A tryptophan on a β-strand, surrounded by other aromatic side chains and a few charged ones, marked the site studied on this polysaccharide deacetylase from Candidatus Kaiserbacteria. The binder was a nanobody, numbered sequentially along its chain and not by an antibody scheme. All structures and binding effects were model predictions, and experiments might show otherwise.

Target sequence: MNSKGNYPNPKNSIKMIGSGKPAHLFGGKIPVTFGATYGFRAYTDSQSLSSGEVGFYIDEYDQGGNWISGKWLGGFTNKNVIDKAYAFTPTLESVKSIALQVYMTASSRGHVFIDNIEFFSR

Starting nanobody: QVQLQESGGGLVQPGGSLRLSCAASGSIPIHGIMGWYRQTPGNQRELVATISFVDRTYYADSLKGRFTISRENAENTVYLQMNSLKPEDTAIYYCKYSNNSVNSPDYEYWGQGTQVTVSS

Structure prediction before any mutation:
Amino acid sequence: MNSKGNYPNPKNSIKMIGSGKPAHLFGGKIPVTFGATYGFRAYTDSQSLSSGEVGFYIDEYDQGGNWISGKWLGGFTNKNVIDKAYAFTPTLESVKSIALQVYMTASSRGHVFIDNIEFFSR
Amino acid sequence: QVQLQESGGGLVQPGGSLRLSCAASGSIPIHGIMGWYRQTPGNQRELVATISFVDRTYYADSLKGRFTISRENAENTVYLQMNSLKPEDTAIYYCKYSNNSVNSPDYEYWGQGTQVTVSS
Repeated sequence: MNSKGNYPNPKNSIKMIGSGKPAHLFGGKIPVTFGATYGFRAYTDSQSLSSGEVGFYIDEYDQGGNWISGKWLGGFTNKNVIDKAYAFTPTLESVKSIALQVYMTASSRGHVFIDNIEFFSR
Repeated sequence: QVQLQESGGGLVQPGGSLRLSCAASGSIPIHGIMGWYRQTPGNQRELVATISFVDRTYYADSLKGRFTISRENAENTVYLQMNSLKPEDTAIYYCKYSNNSVNSPDYEYWGQGTQVTVSS
């Protein structure tokens, strides 16, 4: 299963810039089935991150589109370049859709590039 | 080991307000979900509100508009602002932490609770 909705254009990287306030990039909702395993892959360049954290979160929504839970996939607090896949399963049976969030903490300074975001099922 | 300490409970008249606080200490995993639950005698704990590390919030439907959950930017304290209190809100209020991360087993921790009494 390929990326859906408002995920970044693969021709351009996302740049997340530390500003002293939290920063969010929200992906589109993707339907999921409880008990199935899903994945997210991204190339992340945090070599210009001087403090704080940038990472990936799965927002989880019920049938009515209400946020009910979420999962932290992982983050970067140090300078690194990594191409990594993250696997997860929905937290609760009532989770009917998910969306990727890229989150940058208020304490973050510098910037992070994120590229080649792909969603898949197994 | 994580410890959660609630404060701010007490006796209040109907229509009044209280602000509950929950301070987390120890080596808390910062990426989890914190929340408030309440319990009356003979009943299960019921969800009041939750807030995630990334500032997503959820409220029980019956409490929307009267209660507001928030957290400090330093991320080890959460608050529950309770307005327009009714006798039905009388309960023990518990703070909960849930470690919702793909990189570690799920854990949850509960505080000892703080009594809120709304006297008619």

At the start, the binder's CDR3 ran alongside the target's Trp72, making backbone hydrogen bonds to it. CDR2 lay over the target's Tyr57, Trp67 and Tyr103 and formed a salt bridge to its Asp59, while CDR1 reached its Glu53. Each mutant was built on the baseline, the best design up to that point, and compared with it.

For the Asn100→Asp mutant, predicted binding strength fell sharply. This CDR3 asparagine had hydrogen-bonded to the target's Ser69 and Gly70 backbone, and the mutant could not be placed reliably. Aspartate cannot donate a hydrogen bond as the amide can, which may have mattered in this setting.

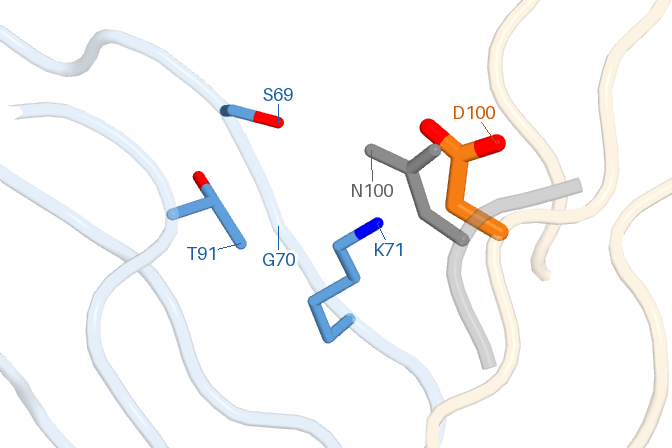
Asn100→Asp beside the target's Ser69, Gly70 and Lys71, with the old side chain gray, the new one orange and target residues blue. Dashes in these pictures mark polar contacts in a single prediction; the text counts only contacts that most of the models share.

The verdict on Ser52→Met, Ser101→Thr and Val102→Ile was much weaker predicted binding. In the binder, Ser52 had rested on the target's Trp67, Ser101 had grazed its Trp72, and Val102 had packed against its Lys71, Leu73 and Phe88. No dependable complex emerged. All three replacements were larger, so crowding was plausible, but none could be blamed individually.

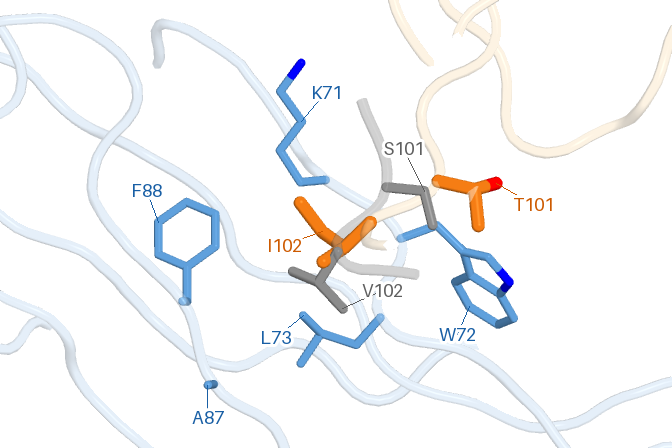
Val102→Ile and Ser101→Thr near the target's Lys71, Trp72, Leu73 and Phe88.

After Ser101→Asp alone, predicted binding improved. Both side chains only brushed the target's Trp72, so the contacts did not explain the gain. This mutant became the baseline.

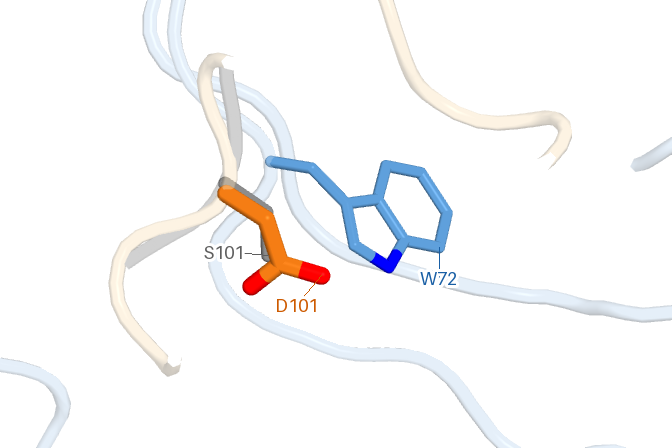
Ser101→Asp next to the target's Trp72.

With Val54→Met, Asp55→Tyr and Val102→Leu, modelled binding was greatly reduced. The binder's Val54 had nestled among the target's Tyr57, Gln101 and Tyr103, with its neighbor Asp55 at the fringe, and the mutant found no convincing placement. Longer chains at binder positions 54 and 102 may have fitted poorly, though the effects could not be separated.

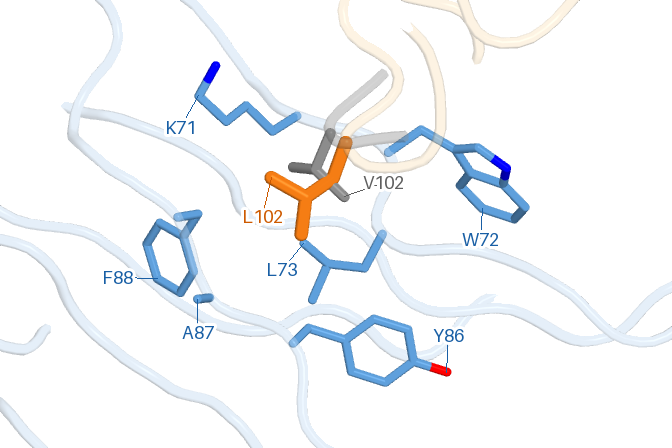
Val102→Leu among the target's Lys71, Trp72, Leu73 and Phe88.

When the binder carried Tyr58→Gly, its predicted affinity held about steady. The CDR2 ring had covered the target's Trp67 and Ile68, whereas glycine scarcely reached Trp67. Elsewhere the binder's Ile33 picked up Trp67, perhaps compensating, and its Phe53 left the target's Trp72. The baseline kept tyrosine.

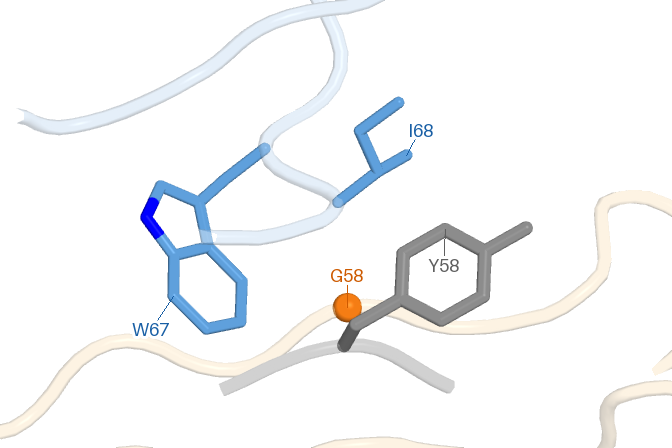
Tyr58→Gly beside the target's Trp67 and Ile68.

Applied to the baseline, Ser52→Ala, Val54→Thr and Asn100→Asp favored binding in the model. The binder's Ala52 still touched the target's Trp67, and Thr54, shaped much like valine, kept the same three partners. Its Asp100 retained the backbone bond to the target's Trp72 and hydrogen-bonded to Tyr57 in place of Ser69 and Gly70, while the binder's His31 lost a hydrogen bond to Trp72. Since Asn100→Asp had done badly alone, its effect apparently depended on the surrounding sequence. No single edit could be credited, and all three were carried forward.

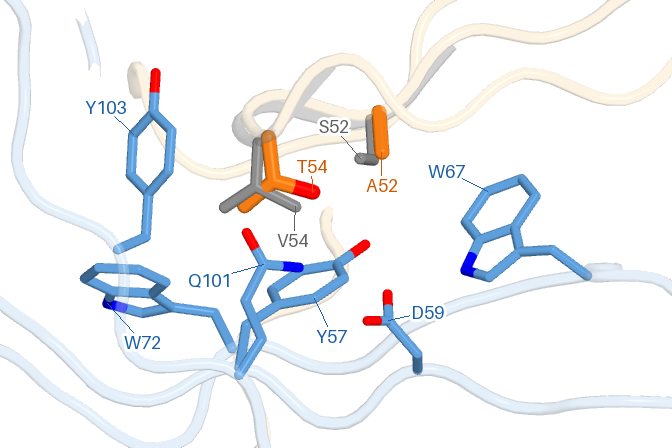
Val54→Thr and Ser52→Ala against the target's Tyr57, Trp67, Gln101 and Tyr103.

For the mutant combining His31→Tyr, Thr50→Phe and Arg56→Lys, expected binding strength shrank greatly. The binder's Tyr31 stayed on the target's Trp72 but lacked histidine's hydrogen bond to Glu53. Lys56 kept arginine's packing and its bond to the target's Tyr61, yet lost the salt bridge to Asp59. Phe50 added packing on the target's Trp67 and Ile68, which seemingly could not offset the polar losses.

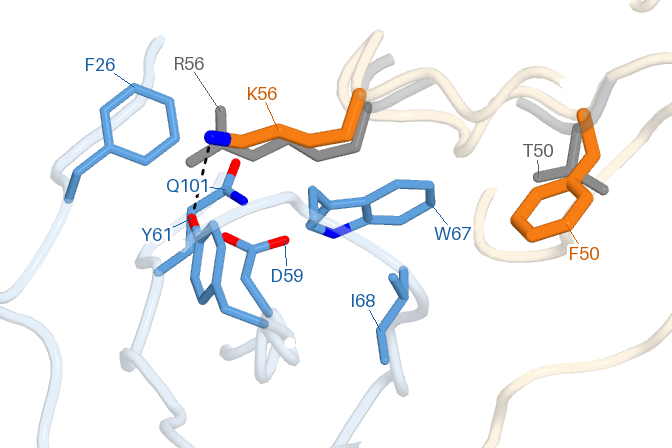
Arg56→Lys and Thr50→Phe near the target's Asp59, Tyr61, Trp67 and Ile68.

The computed verdict on Val102→Ala was reduced binding. Alanine preserved the backbone hydrogen bond to the target's Trp72 but gave up valine's packing on Lys71, Trp72 and Leu73, suggesting that the side chain mattered in its own right.

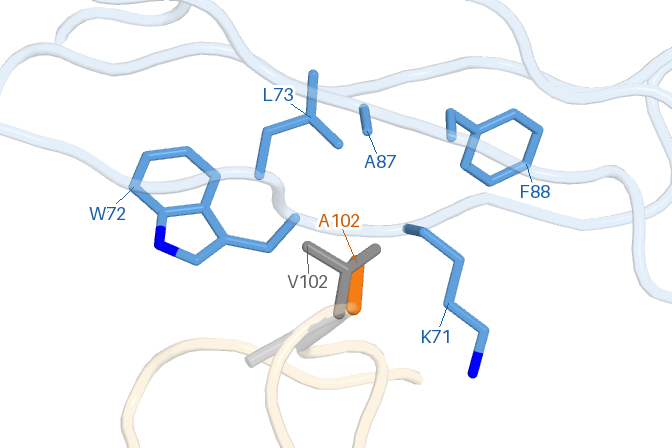
Val102→Ala facing the target's Lys71, Trp72 and Leu73.

After His31→Tyr, Asp101→Asn and Val102→Tyr, predicted binding deteriorated badly. This time the binder's Tyr31 did bond to the target's Glu53, and its Tyr102 reached the target's Phe88 and Thr89 backbone. Asn101, like the aspartate it replaced, hardly met the target. The contacts offered no clear cause for the decline.

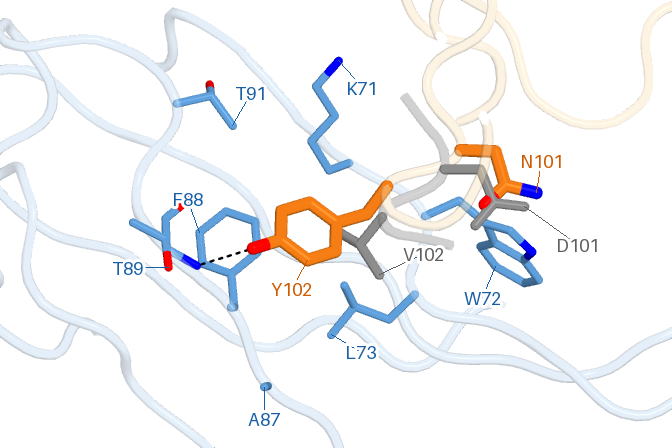
Val102→Tyr and Asp101→Asn near the target's Trp72, Leu73, Phe88 and Thr89.

With Tyr58→Asn, modelled binding was essentially unchanged. Asparagine lay against the target's Trp67 and Ile68 as tyrosine had, another sign that the ring was dispensable. The baseline stood.

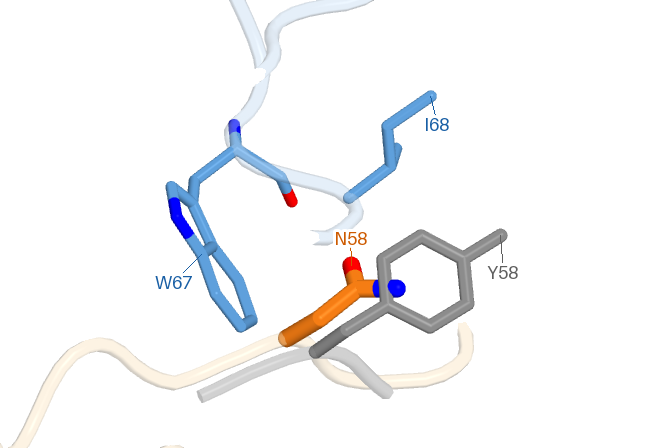
Tyr58→Asn against the target's Trp67 and Ile68.

When the binder carried Phe53→Met, Arg56→Pro and Asp100→Pro, its predicted affinity plunged, and the complex could not be modelled with confidence. The edits removed a ring that packed on the target's Trp72 and Tyr103, the salt bridge to its Asp59 and the side-chain bond to its Tyr57. Prolines also lack a backbone NH and may have distorted both loops.

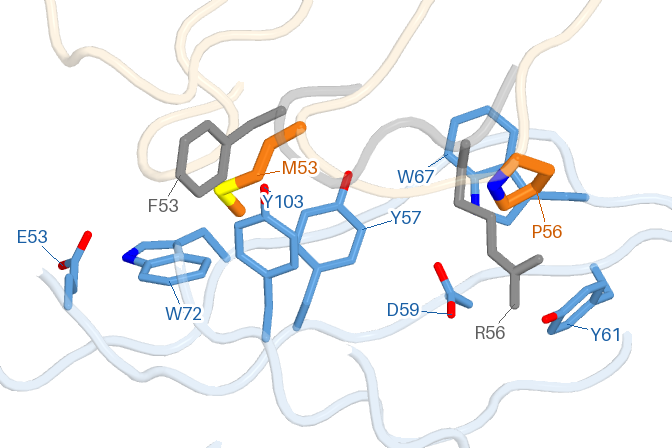
Arg56→Pro and Phe53→Met, laid onto the baseline's pose, near the target's Asp59, Tyr61, Trp72 and Tyr103.

Applied to the baseline, Thr54→Tyr strongly disfavored binding in the model. Tyrosine kept threonine's partners, reached the target's His24 and hydrogen-bonded to its Asp59 and Gln101. However, the binder shifted, pulling its Phe53 off the target's Trp72 and its Arg56 off the target's Phe26 and Asp59. The ring was probably too large to fit without displacing its neighbors.

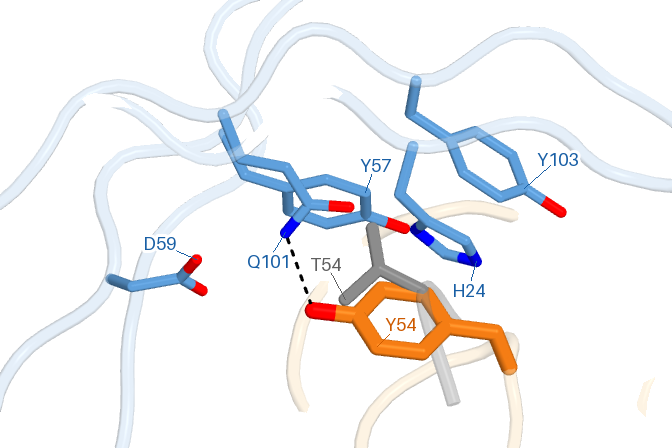
Thr54→Tyr among the target's His24, Tyr57, Asp59, Gln101 and Tyr103.

For the Thr54→Pro mutant, predicted binding strength dropped steeply. Proline touched the target's Pro22 and His24 instead of Tyr57, Gln101 and Tyr103. The binder's His31, Phe53 and Arg56 each lost a contact, and new ones elsewhere did not make up for it. Although proline is small, its constrained backbone may have reshaped CDR2.

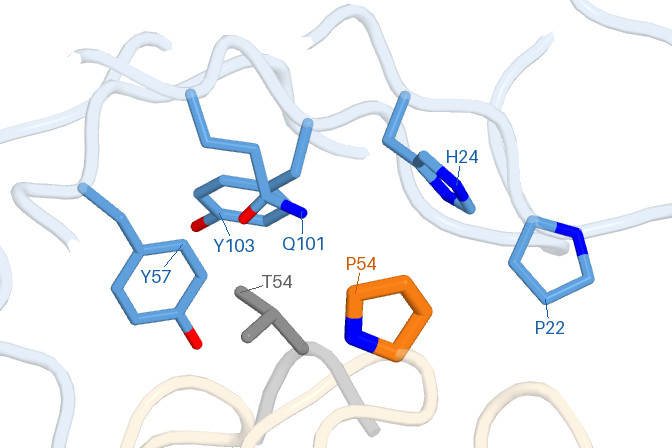
Thr54→Pro with the target's Pro22, His24, Tyr57, Gln101 and Tyr103.

The verdict on Asn103→Val was weaker predicted binding. This CDR3 asparagine had hydrogen-bonded to the backbone of the target's Leu73. Valine's side chain cannot do so, and it made no lasting contact, which likely accounted for the loss.

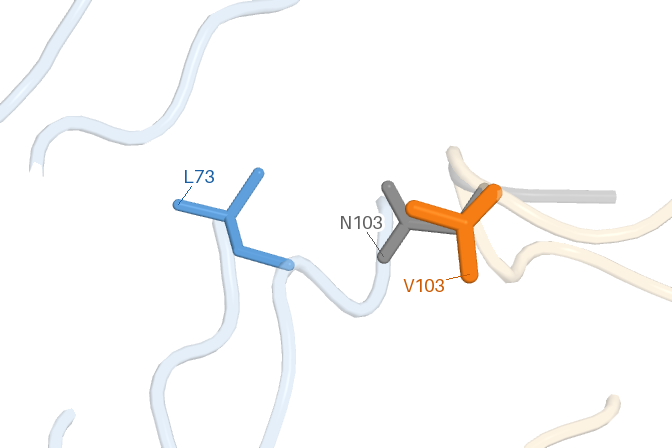
Asn103→Val beside the target's Leu73.

After Ile30→Lys and Asp55→Tyr, modelled binding improved. Both binder positions had been at the margin of the interface. Lys30 now formed a salt bridge with the target's Glu53, and Tyr55 packed on its Pro22 and Tyr103. The binder's His31 also regained its hydrogen bond to the target's Trp72, and Ala52 reached the target's Tyr57. Either edit or both could have helped, and the pair entered the baseline.

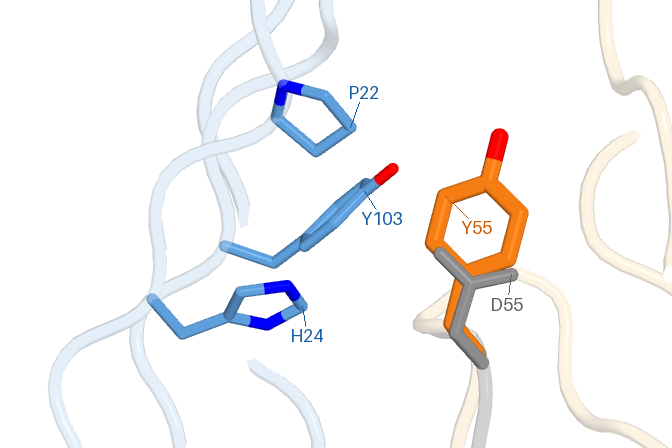
Asp55→Tyr near the target's Pro22, His24 and Tyr103.

With His31→Met, predicted binding was reduced. Methionine still packed on the target's Trp72 but lost histidine's hydrogen bonds to Glu53 and Trp72, and the binder's Ala52, Phe53 and Tyr55 each shed a contact. The imidazole's polar bonds seemed to help seat CDR2 as well.

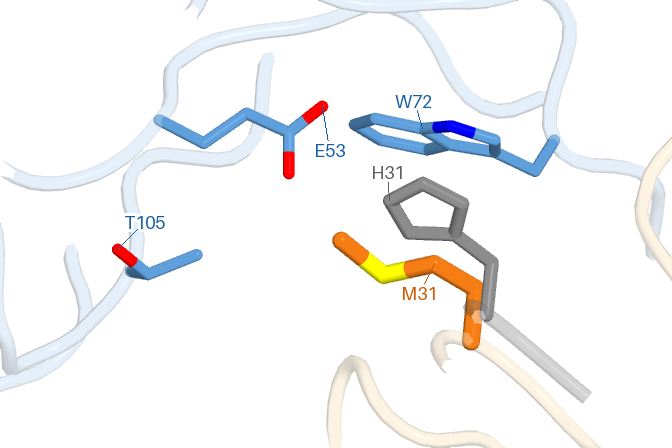
His31→Met near the target's Glu53, Trp72 and Thr105.

The best design overall carried Ile30→Lys, Ser52→Ala, Val54→Thr, Asp55→Tyr, Asn100→Asp and Ser101→Asp. It was predicted to bind far better than the starting nanobody, with a confidently modelled interface.

Final nanobody: QVQLQESGGGLVQPGGSLRLSCAASGSIPKHGIMGWYRQTPGNQRELVATIAFTYRTYYADSLKGRFTISRENAENTVYLQMNSLKPEDTAIYYCKYSNDDVNSPDYEYWGQGTQVTVSS

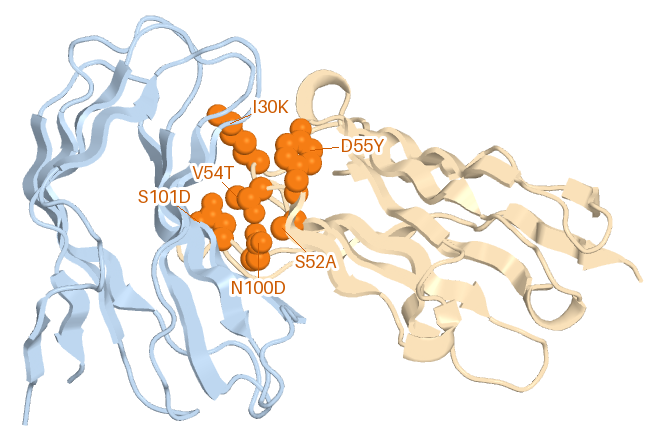
The final complex, with the target pale blue, the binder pale orange and side chains that differ from the start as orange spheres.

The predictions favored a binder built around the target's Trp72, with CDR3 backbone bonds from positions 100 and 102 and packing from His31 and Phe53. In CDR3 they preferred aspartate at 101, valine at 102 and asparagine at 103 for the target's Leu73 backbone. Aspartate at 100 was favorable only in company with other edits. In CDR2, the best design had a small residue at 52, a compact β-branched one at 54, tyrosine at 55 and arginine at 56 for the target's Asp59 and Tyr61, while position 58 was permissive. In CDR1, Lys30 and His31 met the target's Glu53.

The predictions disfavored tyrosine or proline at binder position 54, alanine at 102, and nonpolar replacements for His31 or Asn103. Larger residues at 102 and loss of Arg56 also fared badly, though only in combined mutants. Extra contacts brought no predicted benefit where they came at the cost of those to the target's Trp72 and Asp59.